Sequence edits in a minibinder against an actinomycete NUDIX hydrolase

The target was a NUDIX hydrolase from Actinomycetes.

Target sequence: MRWRVNSKRTLYQDQWVHLRTADVELPDGRHLDHRLIETGPGVGAVVVVDHKVLLLWRHRFITDTWGWEIPLGGIEPGESAEAAARREVEEETGWRPTGALTPLTYTQPSPGLITSEHHIFRAEQAELIGEPRDYFESERIEWIPLTDVRRLIDTGDITAATTLTVLLYLA

Starting binder sequence: SSERVRAVMDVSREELIELLEKAEETDDPDEVKALLRQAEFDKRFVRSLKVGGDEAAEAKKERLLELFDRVIDRIEELLEEKRQ

Here is the predicted structure of the unmutated complex.
């Protein structure tokens, strides 16, 4: 059943986070005061060349975990989704996608709390052009054989939801 | 800000028009199918944009989504025509 949203109000907002609460009317007439976080979309690409995928080994301080991730980030003014995906790959890895980007998949990372949606392209060609823009965002950038992906998932080295989803799509 | 999102919407509109032009020019139904999937993907991206309660930006977004629907319908028609 669809729940009715009667109103929303801001609890906190800055340049990084927009925390709201919604007055939600249940089908039986009860009301919830439901928290939500409003964020813009995320865009990224899985880059696969010669049966290997380009991944970043990074630490996430919020969960205090290490994991392999695809390049993924927000949009900048005047960017299409494709342009944003190309930029994120280049900035985070130092590799520039050089061929067509094709749609791969869409995810909702945490739809019970966060409005974020992820739009993921596939790239099949890239060239190394330099260093990642911010050296501290990841420890390593590697081309991982696709045959290793399942093992890395099983050992808990791939846990970020969108990365995991995208890599299973390729398996 | 809503100004940043408006700029994204302008680029998305331009790309949608290019997709339609390519779909009209090609005789390859597999290419038309790929263009259709791209248009559907781009529509979902536009739908996910947050305009922060700016009424003018919200109306612009809605008009753009309606344009996506019309173009997707047209590309679907082209796909059926080229398969026959």
């Amino acid at each position: 059943m669809r729940w009715r949203v009667n109103s929303k109000r801001t609890l906190y907002q800055d340049q990084w986070v927009h925390l709201r609460t919604a007055d939600v009317e249940l089908p039986d007439g009860r009301h919830l005061d439901h928290r939500l976080i409003e964020t813009g979309p995320g865009v990224g690409a899985v880059v696969v060349v010669d049966h290997k995928v380009l991944l970043l080994w990074r630490h996430r301080f919020i969960t205090d975990t290490w994991g392999w991730e695809i390049p993924l980030g927000g949009i900048e003014p005047g960017e299409s989704a494709e342009a944003a995906a190309r930029r994120e790959v280049e900035e985070e890895t130092g590799w520039r996608p050089t061929g067509a980007l094709t749609p791969l998949t869409y995810t909702q990372p945490s739809p019970g709390l966060i409005t974020s949606e992820h739009h993921i392209f596939r790239a099949e060609q890239a060239e190394l052009i330099g260093e990642p823009r911010d050296y501290f965002e990841s420890e390593r950038i590697e081309w991982i054989p696709l045959t290793d992906v399942r093992r890395l998932i099983d050992t808990g080295d791939i846990t970020a939801a969108t990365t995991l989803t995208v890599l299973l799509y390729l398996a | 800000s809503s100004e940043r999102v408006r700029a994204v919407m302008d680029v998305s509109r331009e790309e949608l028009i290019e997709l339609l032009e390519k779909a009209e020019e090609t005789d390859d139904p597999d290419e038309v199918k790929a263009l259709l999937r791209q248009a559907e993907f781009d529509k979902r991206f536009v739908r996910s944009l947050k305009v922060g309660g700016d009424e003018a930006a919200e109306a612009k977004k809605e008009r753009l989504l309606e344009l996506f629907d019309r173009v997707i319908d047209r590309i679907e028609e082209l796909l059926e025509e080229k398969r026959q």

All structures and binding outcomes described here were predicted computationally rather than measured.

The first design combined R44L, in binder helix 2, with L49N and K50S in the following loop, and was predicted to weaken binding sharply. Originally, Arg44 lay against target Tyr106 and His119, Leu49 touched target Pro41, and Lys50 formed a salt bridge with target Glu117. The variant could not be placed reliably, and no single edit could be blamed. The starting design remained the parent sequence.

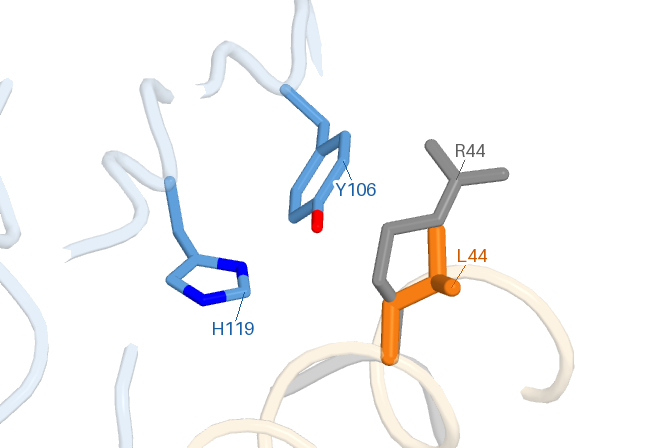
R44L beside target Tyr106 and His119, with the old side chain gray, the new one orange and target residues blue. Each close-up shows one of several predicted models, with close polar atoms joined by dashes; a bond that most other predictions lack is treated as absent in the text.

V8Y and V11Y in helix 1, with F41W in helix 2, also weakened predicted binding greatly and were discarded. Val8 had contacted target Ile75, Val11 target Gly78 and Ser80, and Phe41 a patch including target Pro103 and Phe121. No dependable complex emerged, perhaps because the larger side chains crowded the interface.

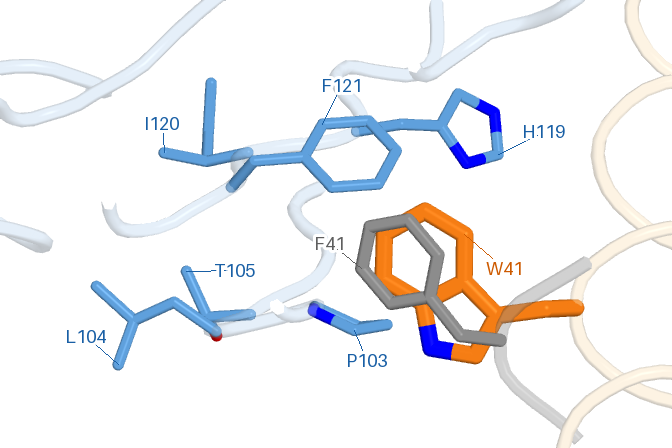
F41W near target Pro103, His119, Ile120 and Phe121.

F45V, in helix 2, left predicted binding about the same and was not adopted. Valine preserved phenylalanine's contacts with target Ala81 and His119 but lost Pro41, Val43 and Ile75. New interactions elsewhere, including those of binder Arg47 with target Tyr106 and Glu117, may have compensated.

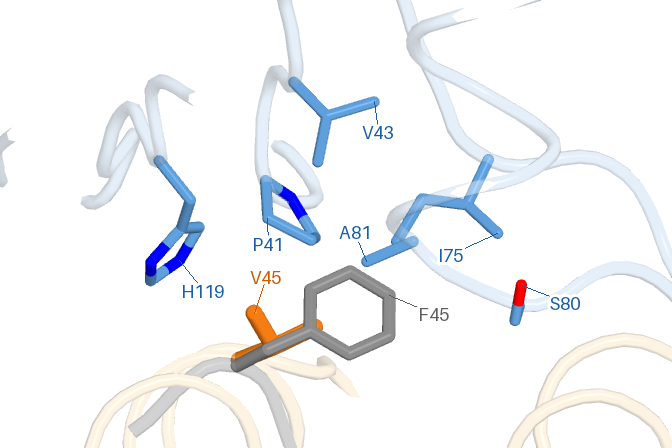
F45V among target Pro41, Val43, Ile75, Ala81 and His119.

F45L was predicted to weaken binding severely and was dropped. Replacing the ring in this largely hydrophobic pocket with leucine left the binder's position uncertain. The contacts did not explain why the smaller valine had been tolerated.

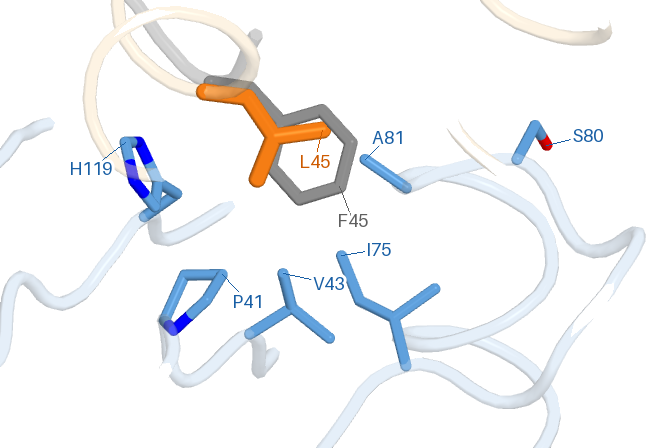
F45L among target Pro41, Val43, Ile75, Ala81 and His119.

S48E, in helix 2, likewise weakened predicted binding by a wide margin and was rejected. Serine had rested against target Glu117 and hydrogen bonded to His119. The variant had no reliable placement, plausibly because it put a negative charge beside an acidic residue.

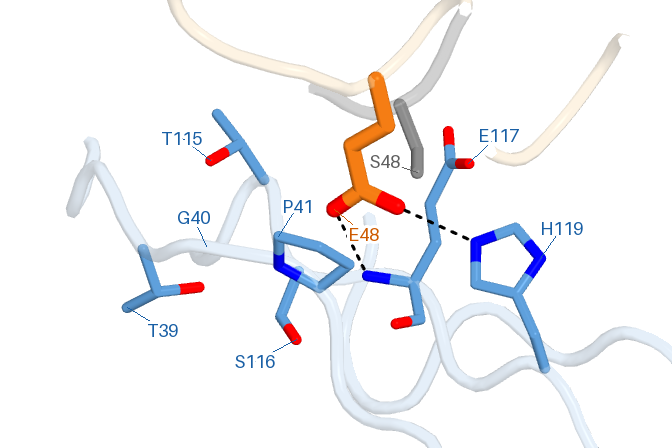
S48E near target Pro41, Glu117 and His119.

S12E, in helix 1, was predicted to strengthen binding and entered the parent sequence. Serine had made no consistent contact, whereas the longer glutamate reached target Ser80 and hydrogen bonded to the Ala81 backbone. Backbone NH groups at the start of a helix often suit a carboxylate, which may have outweighed a new close approach between binder Glu15 and target Glu82.

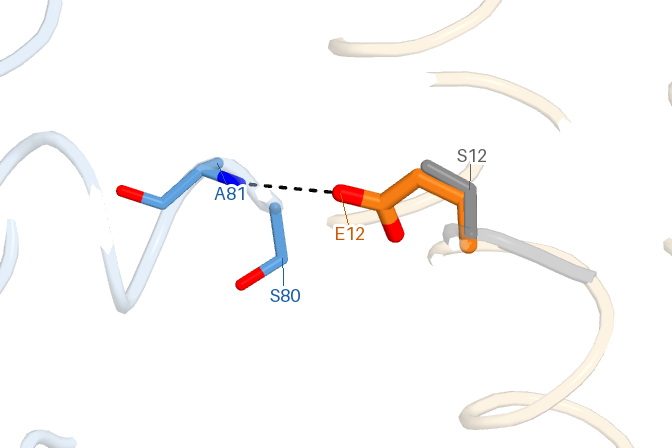
S12E beside target Ser80 and Ala81.

With V8N, predicted binding strengthened again, and the edit was carried forward. Valine had touched target Ile75, while asparagine met Pro77 and hydrogen bonded to the backbone of Glu76 and Glu79. An amide can both donate and accept hydrogen bonds, which probably suited this loop.

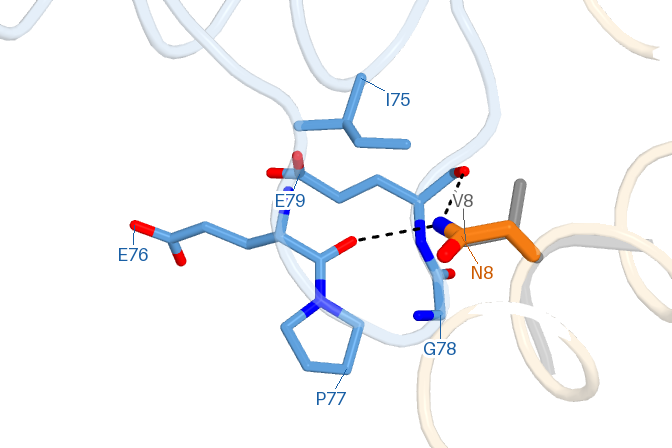
V8N beside the target loop from Ile75 to Glu79.

The next design joined V11A and E15K in helix 1 with R37D in helix 2. It was predicted to strengthen binding and became the parent sequence. Ala11 lay against target Glu79 and Ser80, where valine had touched Gly78 and Ser80. Lys15 traded glutamate's hydrogen bond to target Ser80 for a salt bridge with Glu82. Asp37 only grazed target Pro103, losing arginine's hydrogen bonds to the Pro103 and Leu104 backbone. Turning repulsion into attraction at position 15 was a plausible contributor, but no edit was isolated.

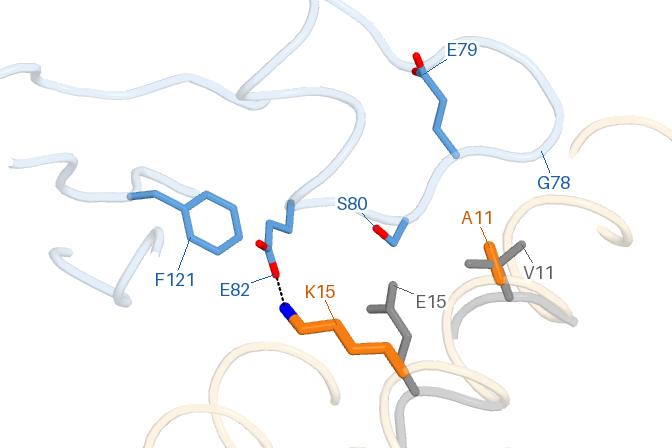
V11A and E15K near target Glu79, Ser80 and Glu82.

Together, A7S in helix 1 and Q38M in helix 2 strengthened predicted binding, and both were kept. Serine's hydroxyl bonded to the backbone of target Gly78, which alanine had only brushed. Methionine retained glutamine's contact with target Pro103 and added Thr102 and Phe121, a largely nonpolar surface suited to its flexible, hydrophobic chain. Either edit or both could have been responsible.

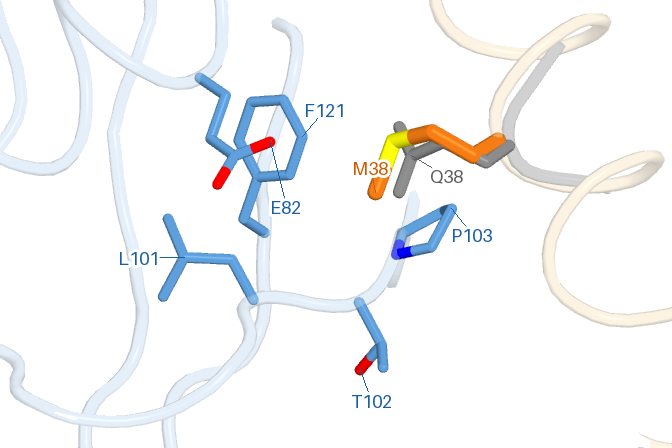
Q38M near target Thr102, Pro103 and Phe121.

The reversion N8V made little difference to predicted binding, so Asn8 stayed. Valine maintained contact with target Ile75 but lost the backbone hydrogen bonds to Glu76 and Glu79. Those bonds appeared to matter less in this background, possibly because binder Ser7 now held the same loop.

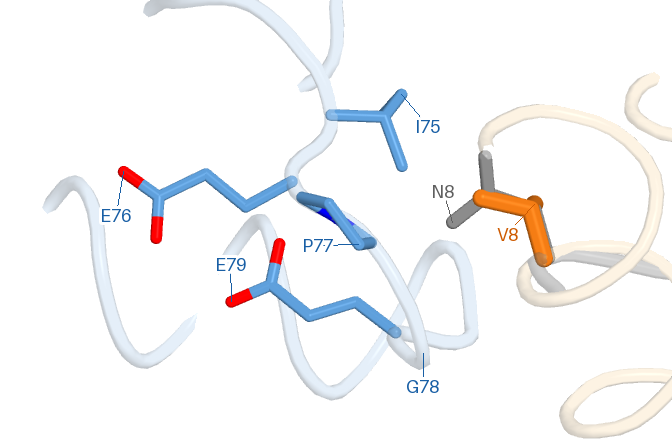
N8V beside the target loop from Ile75 to Glu79.

A11T with F41W was predicted to weaken binding, and neither was retained. Threonine added a hydrogen bond to the target Gly78 backbone, and tryptophan extended phenylalanine's footprint to target Leu104 and Tyr106. However, binder Lys15 fitted less closely against target Glu82, and binder Lys50 lost target Thr39. The extra bulk may have displaced the binder.

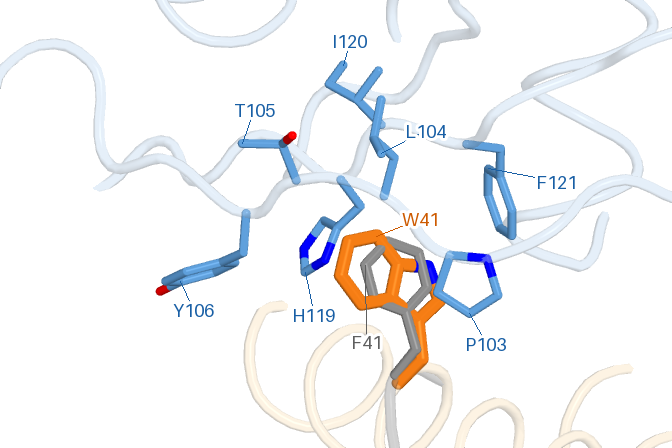
F41W beside target residues Pro103 to Tyr106 and His119 to Phe121.

D37A produced no appreciable change in predicted binding and was not taken up. Aspartate and alanine both merely skimmed target Pro103, suggesting that the acidic group contributed little at this peripheral position.

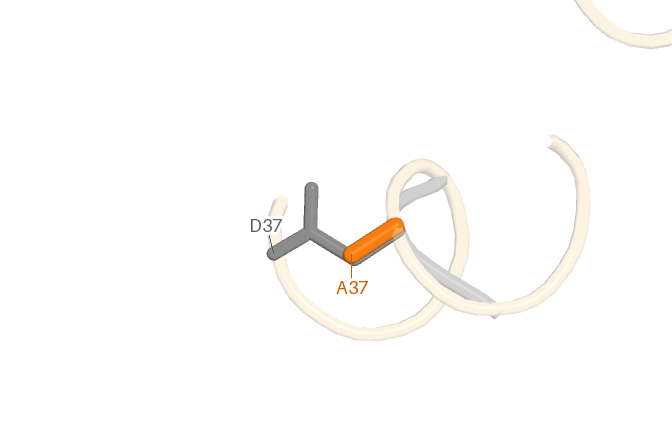
D37A, with no target residue close enough to be drawn.

Introduced into the current parent sequence, S48E was again predicted to weaken binding substantially and was discarded. Glutamate lost serine's hydrogen bond to target His119 and its contact with Pro41, and sat close to the like charge of Glu117. Binder Phe41 also lost target Thr105 and Ile120, suggesting that repulsion or crowding had disturbed helix 2.

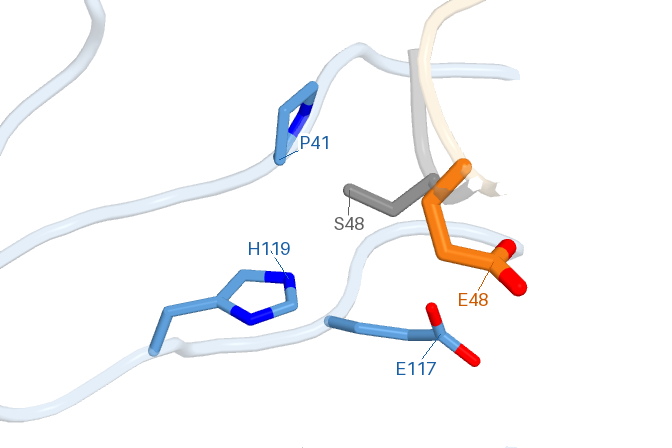
S48E near target Pro41, Glu117 and His119.

A design carrying S7Q, A11K and E12F greatly weakened predicted binding and was set aside. It replaced Ser7 and Glu12, which had bonded to the backbone of target Gly78 and Ala81, and enlarged Ala11 against target Glu79 and Ser80. No trustworthy arrangement was found, so lost hydrogen bonds and crowding remained only possible causes.

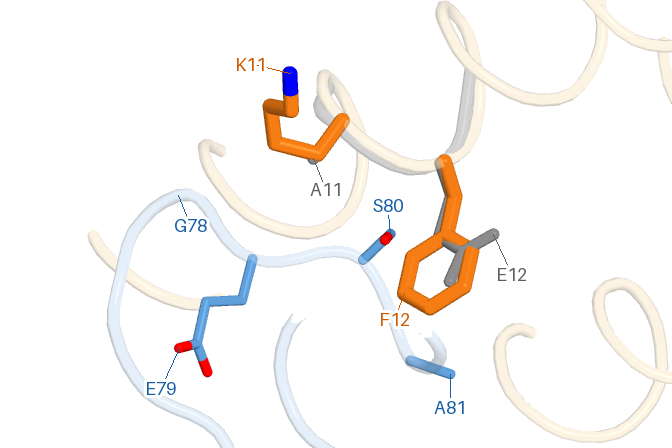
A11K and E12F near target Gly78 to Ala81, with the variant overlaid on the earlier design's pose.

Pairing N8W with F45M was predicted to weaken binding markedly, and the parent sequence stood. Tryptophan reached target Pro41 and bonded to the backbone of Ile75 and Glu76, instead of Glu76 and Glu79. Met45 lost target Pro41, Val43 and Ile75, and binder residues 11, 41 and 44 also shed contacts. Since Val45 had earlier lost the same pocket contacts without penalty, methionine could not be assumed responsible.

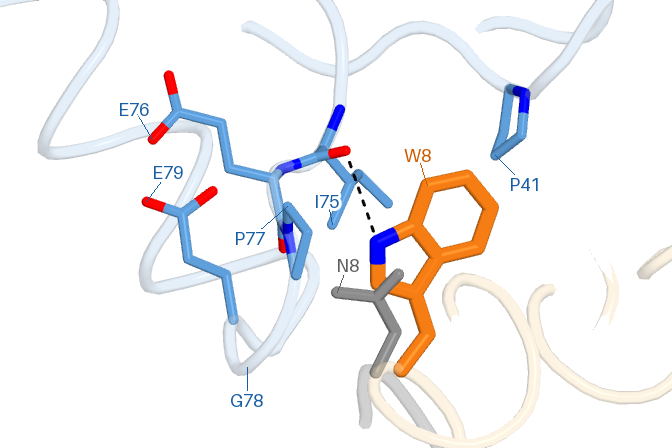
N8W near target Pro41 and the loop from Ile75 to Glu79.

K15Y with F45N also weakened predicted binding sharply and was rejected. The edits removed the charge that paired with target Glu82 and substituted a polar amide for the ring that had contacted target Val43 and Ile75. Either could have mattered, and the complex could not be modelled with confidence.

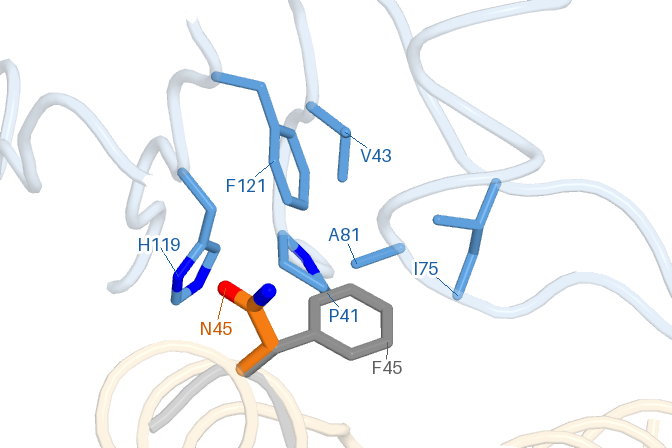
F45N near target Pro41, Val43, Ile75 and His119, with the variant overlaid on the earlier design's pose.

R4N, early in helix 1, left predicted binding essentially unchanged and was not adopted. Asparagine still touched target Pro77 but lost arginine's hydrogen bond to the Ile75 backbone, which therefore seemed dispensable.

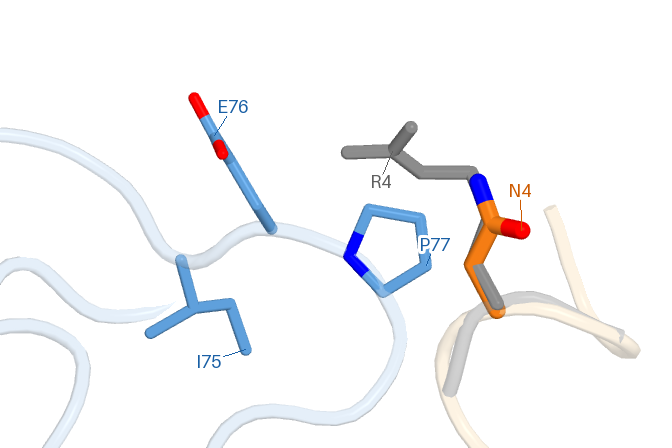
R4N near target Ile75, Glu76 and Pro77.

Predicted binding also held steady with S7K, which was not carried forward. Lysine gave up serine's hydrogen bond to the target Gly78 backbone and leaned on Pro77 instead. That bond was apparently not essential, or the new contact offset its loss.

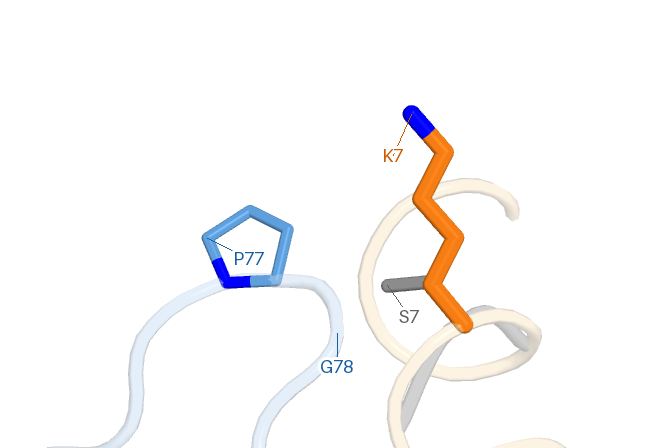
S7K beside target Pro77 and Gly78.

The best design carried A7S, V8N, V11A, S12E, E15K, R37D and Q38M. It was predicted to bind far more strongly than the starting design, with a confidently modelled interface.

Final binder sequence: SSERVRSNMDAEREKLIELLEKAEETDDPDEVKALLDMAEFDKRFVRSLKVGGDEAAEAKKERLLELFDRVIDRIEELLEEKRQ

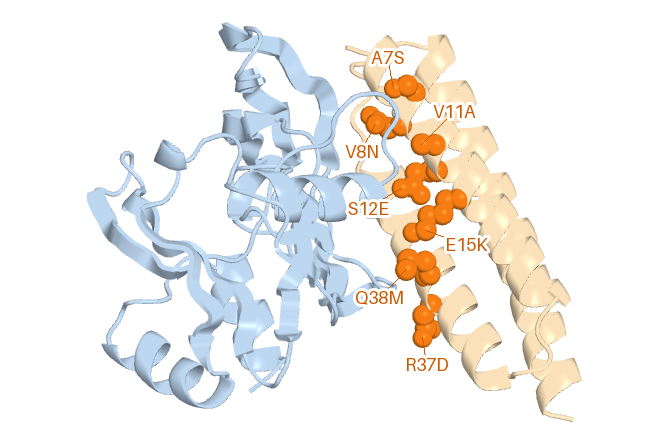
The final complex, with the target pale blue, the binder pale orange and side chains that differ from the start shown as orange spheres.

Overall, the predictions favored a largely polar helix 1 face along target Ile75 to Glu82. Glu12 bonding to the target Ala81 backbone was a gain on its own, as was Asn8, although valine later served about as well there. The best design also had a small residue at position 11 and a positive charge at position 15 opposite target Glu82, though neither was tested alone. Binder positions 4, 7 and 37 tolerated the single substitutions tried.

On helix 2, the predictions favored hydrophobic side chains against target Pro103, His119, Phe121 and the pocket around Val43, supplied by Met38, Phe41 and Phe45. Position 45 tolerated valine but not leucine. The small, neutral Ser48 suited target Glu117 and His119, and the flanking Arg44, Leu49 and Lys50 were best left in place, on the evidence of one combined change. The clearest feature to avoid was glutamate at position 48. Designs with tryptophan at position 41, aromatic residues at position 8, or residues larger than the parent sequence's at position 11 were also predicted to bind more weakly, though always alongside other edits.